Reshaping a nanobody against a Bacillaceae antibiotic biosynthesis monooxygenase

The starting design was a nanobody that lay across a helix and a neighboring loop of its target, an antibiotic biosynthesis monooxygenase from Bacillaceae. All structures here were modeled, so every effect on binding is a prediction rather than a measurement.

Target sequence: MNVYIATGTLDFLKKIEKKYANEQMLAMLNENGAILLHETNGQTVFNEPRRFEVLESYGLLKKEGFVVMNNISVTNEGRPLFEHQFKQIAGTVVNTQGLTALRLLRPLSSNPYIIMTVWENKVLYQNWQSSNKTFDQLKVAFDGQHNIFTSVPNTNKYTIAEND

Starting nanobody: QVQLVESGGGLVQAGGSLRLSCTASGRDSSFIADAWFRQAPGKEREFLATVSLSDDSTYYMDSVKGRFTISRDKGKNTVYLQMDSLKPEDTAVYYCTAVSKRGLLTLYWGQGTQVTVSS

Predicted complex (target, then binder):
């Protein structure tokens, strides 16, 4: 199972999503632009997508909700340990109220890993984030320790563009 | 504040065995696993094996699976790497690590111990 991600204008990406209505696709947007995510065992329909393998998968990708993507760059030596440990962490998160989907995406090239979570709405994500300090502590890890991460993780947030 | 001290390295003939030890101090409840890495001359450091602190489950890279065994002594705060059927290509500095769930994952490293496998 792979994930392919394309960027573009929302209008352009929605036309692709409509053209391939039988595919698992998810158009989403934020203040910086729009992306179209394609999850498939088959071929990509995009010319120059970002390319990922799905290592962990929870829940179905619905055409609604709030998406959080944590971009995590990992050293070559640290990739096996990171992937192994994330499987354990994912098991503790998948029963969270409001969480509808989770994906661990391994880059097929030098692109960062993506931990993608999909929430019923932004408020439920914010409630979880307020009561959970996991991602707040990533800065502490980089300040004083040699670790398996090559840069400070960053987070992109999107609203799913619903079908018209 | 976390300190790791490796021991047990040395010179061994090909086909031989060696047991590495790593004693940890200063761990708190955020620690979830111990691991071993190695770095051969002129190569990148590589992950070898890990053991969970909660259930003692293990995970190995294919290059060492069946030859190396990671284990723990809870009473001594010590993790071991038993290395059997050693090959000259196993020559490296071996590093113990303690794995914390702080900041998703944070690794704390020992200073390393040299293993040399002669033909």
């Amino acid at each position: 199972m792979n994930v392919y991600i394309a960027t573009g204008t929302l209008d352009f990406l929605k036309k692709i999503e409509k053209k391939y209505a039988n595919e698992q696709m998810l158009a989403m947007l934020n203040e910086n632009g729009a992306i179209l995510l394609h999850e498939t065992n088959g071929q990509t329909v995009f010319n120059e997508p970002r390319r990922f393998e799905v290592l962990e998968s929870y829940g179905l990708l619905k055409k609604e909700g709030f998406v959080v993507m944590n971009n995590i760059s990992v050293t070559n030596e640290g990739r096996p340990l990171f992937e192994h440990q994330f499987k354990q962490i994912a098991g503790t998160v998948v029963n969270t109220q409001g969480l509808t989907a989770l994906r661990l995406l391994r880059p097929l090239s030098s692109n960062p890993y993506i931990i993608m979570t999909v929430w019923e709405n932004k408020v439920l994500y914010q409630n979880w984030q307020s009561s959970n300090k996991t991602f707040d502590q990533l800065k502490v890890a980089f300040d004083g320790q040699h670790n398996i991460f090559t840069s400070v993780p960053n987070t992109n947030k999107y609203t799913i563009a619903e079908n018209d | 504040q976390v300190q790791l001290v490796e021991s047990g390295g040395g010179l061994v003939q090909a086909g031989g065995s060696l047991r590495l030890s790593c004693t940890a101090s200063g761990r708190d409840s955020s620690f979830i696993a111990d691991a071993w890495f190695r770095q051969a001359p002129g190569k990148e450091r590589e992950f070898l094996a890990t053991v969970s602190l909660s259930d003692d489950s293990t995970y190995y890279m294919d290059s060492v699976k069946g030859r190396f065994t990671i284990s723990r002594d809870k009473g001594k705060n010590t993790v071991y790497l038993q290395m059997d059927s050693l090959k000259p290509e196993d020559t490296a500095v071996y590093y113990c690590t303690a794995v914390s769930k702080r900041g998703l994952l944070t690794l704390y490293w020992g200073q390393g111990t040299q293993v040399t496998v002669s033909s």

Numbering runs sequentially along each chain, without an antibody scheme. The binder's framework residues F37, R45, F47 and M61, with T50 and Y59 of CDR2, covered the target helix at E77, P80, L81 and H84. In CDR3, L104, L105 and L107 reached target L81, F82 and Q85 on the helix and L138, I148 and F149 in the loop. Each design was made from the best so far, called the parent sequence.

Y59E/L105F was predicted to destabilize the complex severely. Binder Y59 had rested against target H84, and L105 against target F82 and Q85. The new design could not be placed reliably, so no contacts were available to explain the loss.

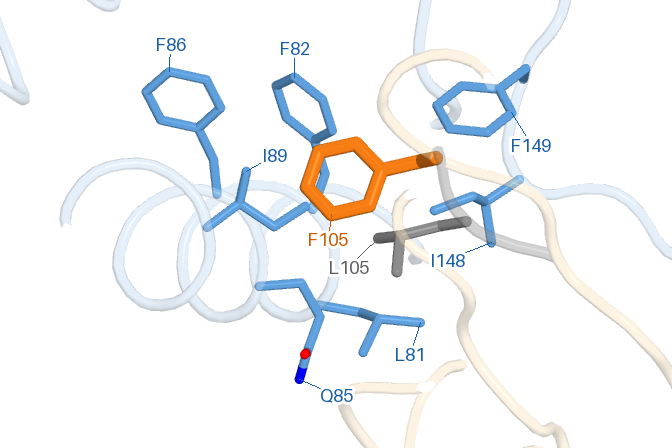
L105F near target F82, Q85 and F149, with the old side chain gray, the new one orange and target residues blue. The close-ups each come from a single predicted structure, whose polar contacts are dashed; the description keeps to bonds found in a majority of the models.

The CDR3 pair L107F/Y108V destabilized the modeled complex. F107 kept the leucine's contacts with target L81 and I148 and added F149, while position 108, previously without a steady partner, grazed target L138 and A141. The binder also shifted, perhaps to accommodate the ring, although neither change was isolated.

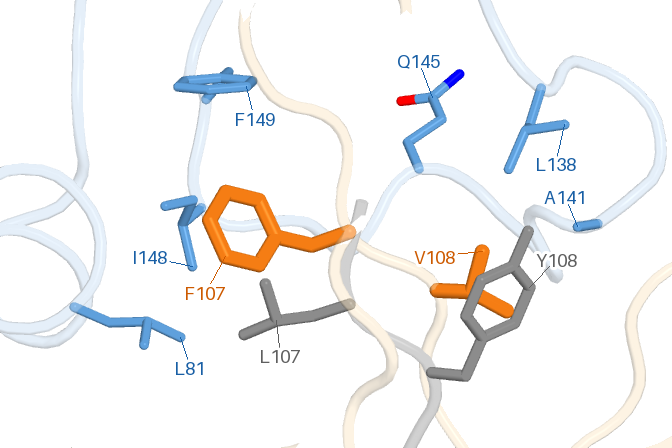
L107F/Y108V beside target L81, L138, A141, I148 and F149.

A33G/L105M/Y108F was predicted to stabilize the complex and became the parent sequence. M105 retained target F82 and Q85 and extended to I89 and F149, plausibly because a flexible, unbranched chain fits well among hydrophobic groups. In CDR1, G33 only brushed target Q85, as alanine had, but neighboring I32 gained packing against target Q88 and I89 and a backbone hydrogen bond to Q88. Binder F108 lightly met target Q145. No single change could take the credit.

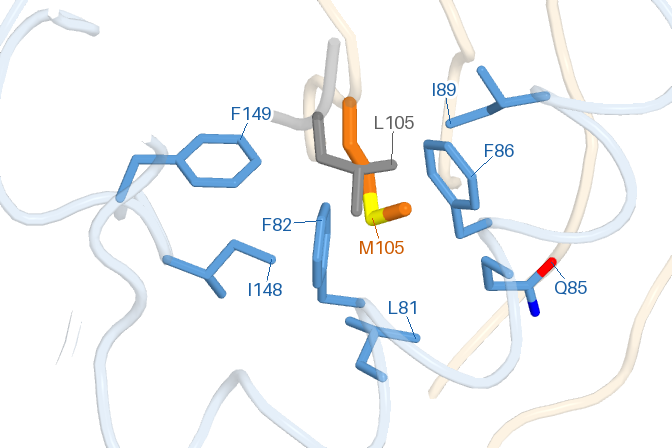
L105M among target F82, Q85, I89 and F149.

With S52R/S54V in CDR2, predicted stability was essentially unchanged, and the parent sequence stayed. R52 traded serine's hydrogen bonds to target H84 and Q88 for one to the H84 backbone, plus packing along H84, K87 and Q88. V54 kept its backbone bond and packing with target Q88 but lost the hydroxyl's bond. Gains and losses may have canceled.

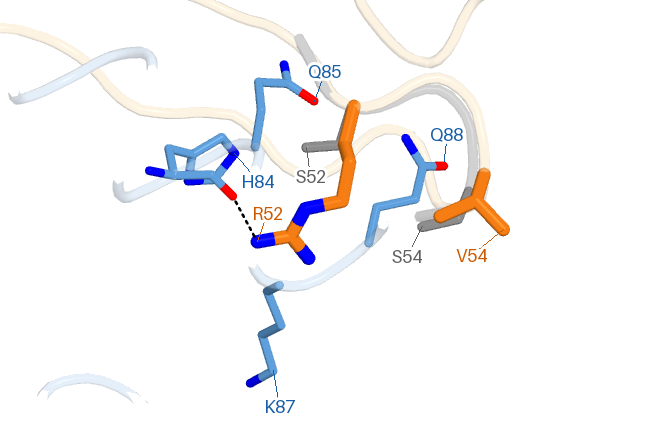
S52R/S54V alongside target H84, K87 and Q88.

I32F/G103L strongly destabilized the predicted complex. F32 lay against target Q85, giving up isoleucine's hold on Q88 and I89. In CDR3, G103 had shared a backbone-to-backbone hydrogen bond with target T134, whereas leucine made only glancing loop contacts. Either loss could have outweighed the added hydrophobic surface.

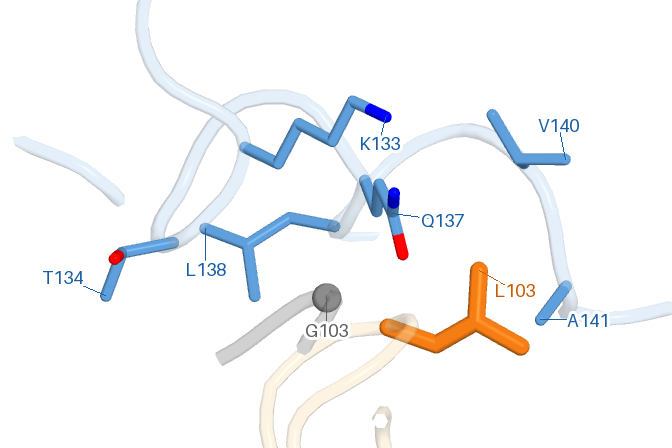
G103L near target T134, Q137, V140 and A141.

G103E alone was predicted to destabilize the complex greatly. The bond to target T134 disappeared, and glutamate merely skimmed target D136 and K139. The binder moved, losing backbone bonds from its I32 and V51 to target Q88 and Q85, respectively. In this parent sequence, a disturbance at the loop apparently spread to the helix.

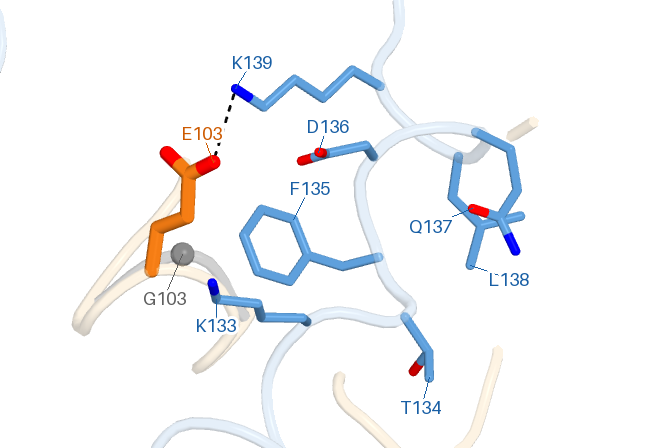
G103E beside target T134, D136 and K139.

For S52Y, the prediction was a destabilized complex. Serine had hydrogen-bonded to target H84 and Q88; tyrosine bonded to H84 and Q85 and leaned on H84 and Q88. Although binder M105 gained packing, I32 lost its grip on target Q88 and I89, suggesting that the ring was accommodated at CDR1's expense.

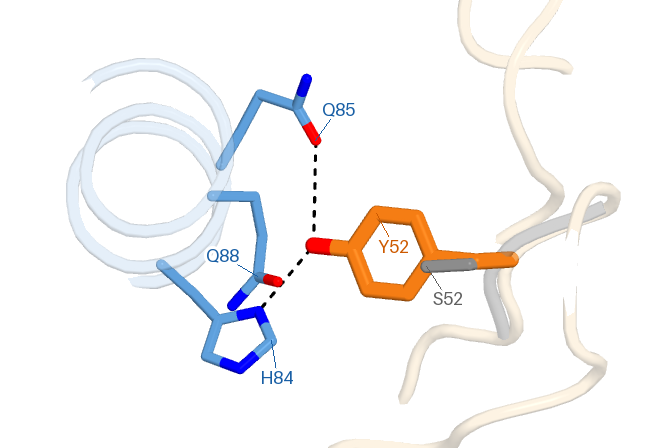
S52Y with target H84, Q85 and Q88, the old binder overlaid on the new pose.

G33A/K101L/M105L destabilized the modeled complex. In CDR3, L101 lost lysine's packing against target I89 and T92, and L105 reached target I148 instead of I89. A33 still only grazed target Q85, yet binder I32 lost the contacts that had arrived with G33. Glycine may have helped position its neighbor, though it was never tested alone.

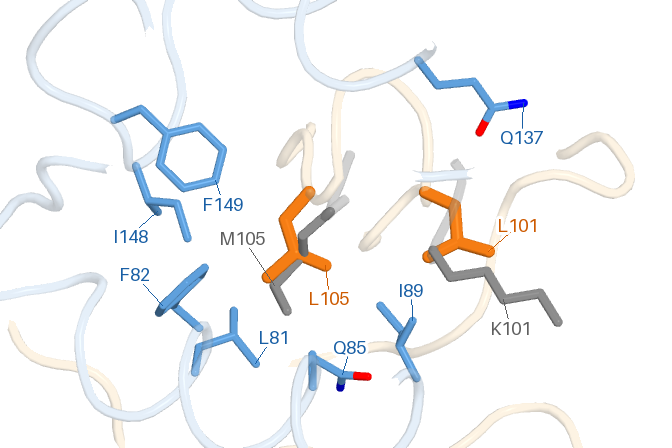
M105L and K101L among target F82, Q85, I89, I148 and F149.

L107V was predicted to stabilize the complex and was carried forward. Leucine had contacted only target L81 in the parent sequence, while valine met both L81 and I148, and binder M105 also reached target I148. The shorter hydrophobic side chain probably let CDR3 settle more snugly between helix and loop.

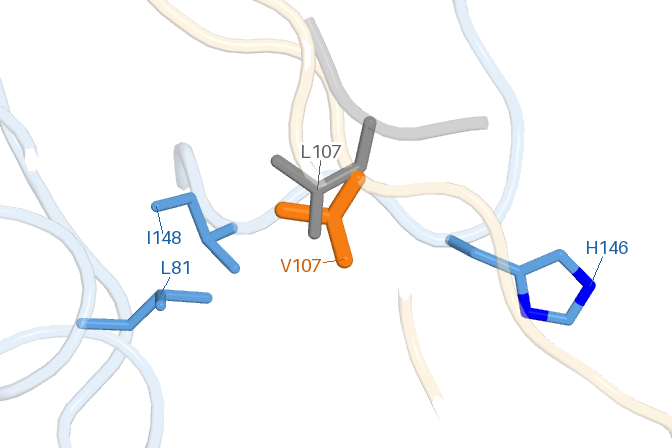
L107V next to target L81, H146 and I148.

S52A/G103E stabilized the predicted complex, giving a new parent sequence. A52 surrendered serine's hydrogen bond to target H84 and touched the helix only lightly. G103 by now merely grazed the target loop, and its replacement packed against target K139, a complementary charge. Glutamate had been very costly earlier. It may have been tolerated here because there was no bond to target T134 left to lose, or because binder A52 and V107 altered the fit.

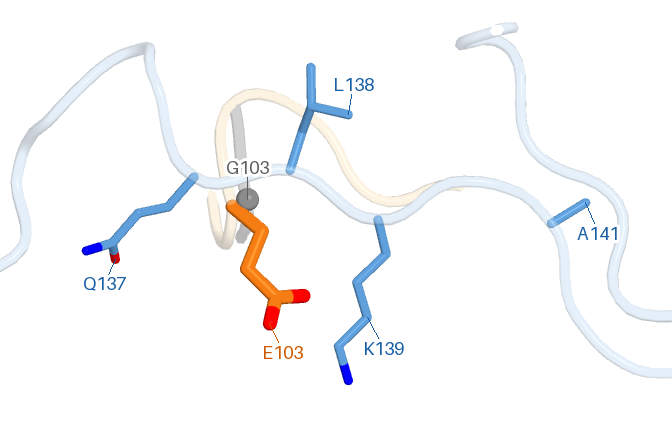
G103E near target Q137, L138 and K139.

The CDR2 changes A52Y/L53F/S54R were predicted to destabilize the complex sharply. Y52 packed against target Q88, but F53 lost leucine's faint contact there, and R54 abandoned serine's hydrogen bonds to that glutamine, just reaching target T92. Backbone bonds from binder I32 and S57 also vanished. Together, these large side chains seemed too bulky for the helix surface.

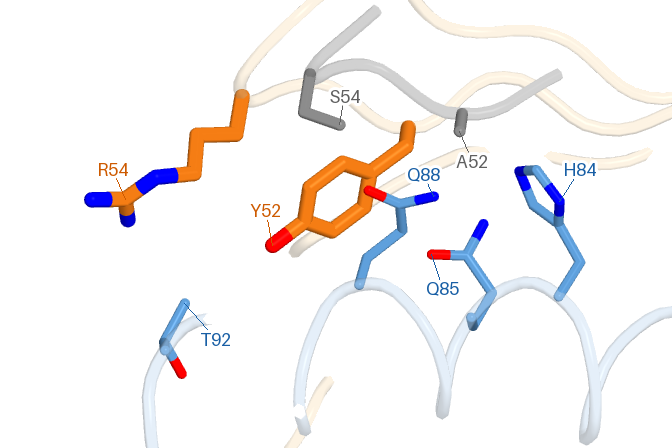
A52Y and S54R beside target H84, Q88 and T92.

Y59E/L104F left predicted stability about the same and was not kept. E59 held target H84 but lost P80. F104 stayed in leucine's hydrophobic pocket, gaining target F86 while losing I72 and F149. Elsewhere, new packing came alongside lost backbone bonds to target Q88. Tolerance of Y59E here hinted that L105F had driven the earlier severe loss, although the backgrounds differed.

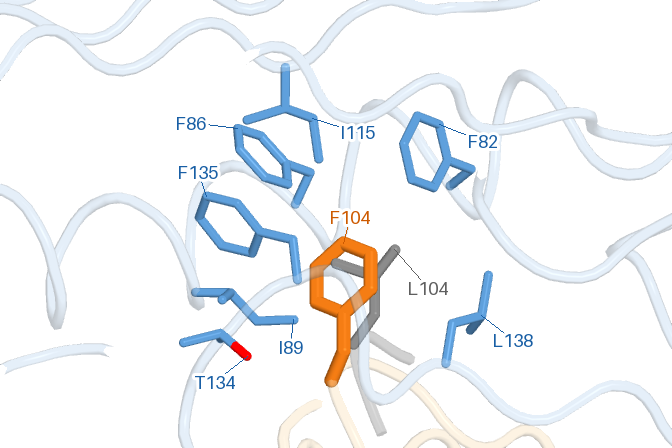
L104F among target F82, F86, I89, I115, F135 and L138.

K101S/F108Y was predicted to stabilize the complex, and both changes entered the parent sequence. Position 101 remained marginal, brushing target I89. The restored Y108 packed against target F142, where phenylalanine had lacked a steady partner. Binder E103 gained contact with target Q137 and M105 a backbone bond to target N147, while some packing on target H146 and I148 was lost. The pair seemed to reseat CDR3 along the loop.

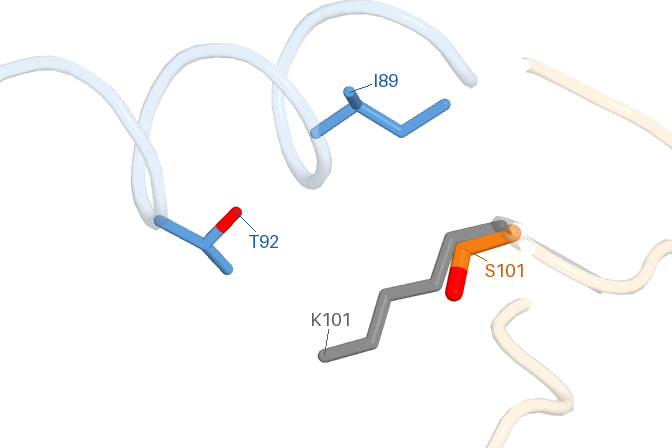
K101S with target I89 and T92.

Y108Q destabilized the computed complex. Glutamine lost the ring's contact with target F142 and only grazed Q145. Binder T106 also left target F142, and the recently gained contacts with target Q137 and N147 disappeared. Tyrosine therefore appeared to support this whole stretch of CDR3.

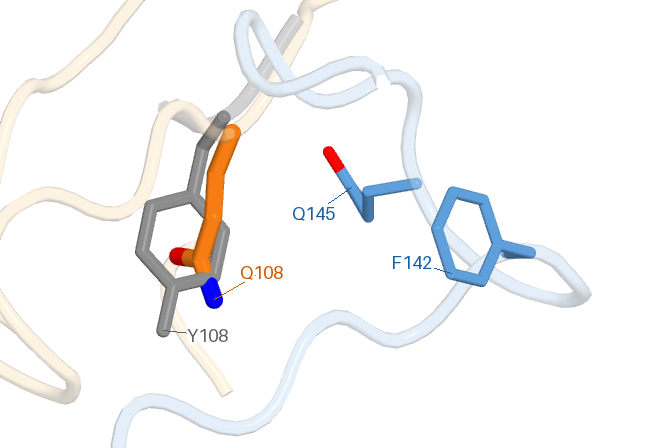
Y108Q near target F142 and Q145.

In CDR2, V51S/S57Y was predicted to destabilize the complex. S51 preserved the backbone bond to target Q85. Y57 packed against and hydrogen-bonded to target H84 but lost serine's backbone bond to it. Binder T50 lost its helix packing and I32 its bond to target Q88, which new packing elsewhere apparently could not offset.

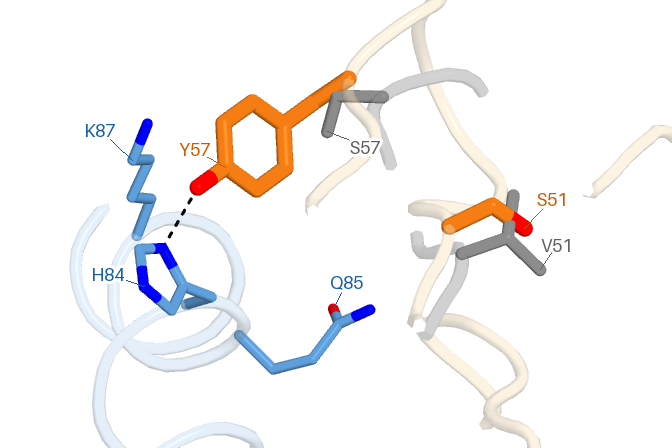
S57Y and V51S beside target H84, Q85 and K87.

The best design overall emerged from K101S/F108Y and differed from the start by A33G/S52A/K101S/G103E/L105M/L107V. Together, these changes were predicted to stabilize the complex greatly, and the interface was modeled with confidence.

Final nanobody: QVQLVESGGGLVQAGGSLRLSCTASGRDSSFIGDAWFRQAPGKEREFLATVALSDDSTYYMDSVKGRFTISRDKGKNTVYLQMDSLKPEDTAVYYCTAVSSRELMTVYWGQGTQVTVSS

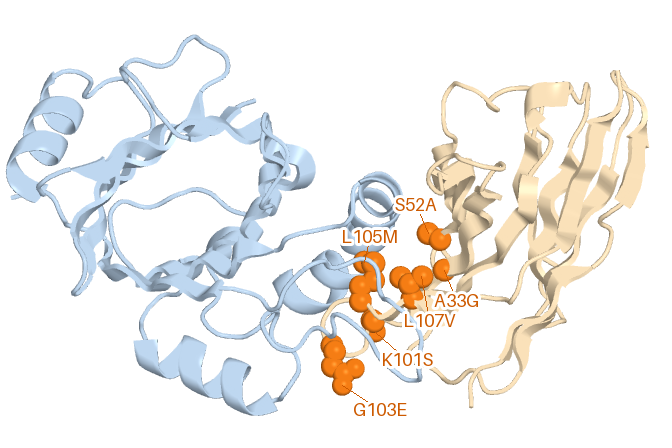
The whole final complex, with the target pale blue, the binder pale orange and side chains that differ from the start as orange spheres.

Against this target, the predictions favor a hydrophobic CDR3 core of carefully matched size. Binder L104 fills the pocket around target F82, F86, I115 and F135, flexible M105 spans target F82, I89 and F149, and compact V107 meets target L81 and I148. Along the target loop, they favor tyrosine at binder 108 against target F142 and backbone bonds to target N147. Binder E103 forms a salt bridge with target K139, but was favored only with A52 and V107 present.

On the target helix, the predictions favor aromatic binder residues at 37, 47 and 59 over target E77, P80, L81 and H84, though 59 appears less strict. They also favor small residues at binder 33, 52, 54 and 57, with I32, T50, V51, S54 and S57 supplying hydrogen bonds to target H84, Q85 and Q88. They argue against tyrosine at 52, glutamine at 108, and added bulk in CDR1 or CDR2 that gains local packing at the cost of that hydrogen-bond network.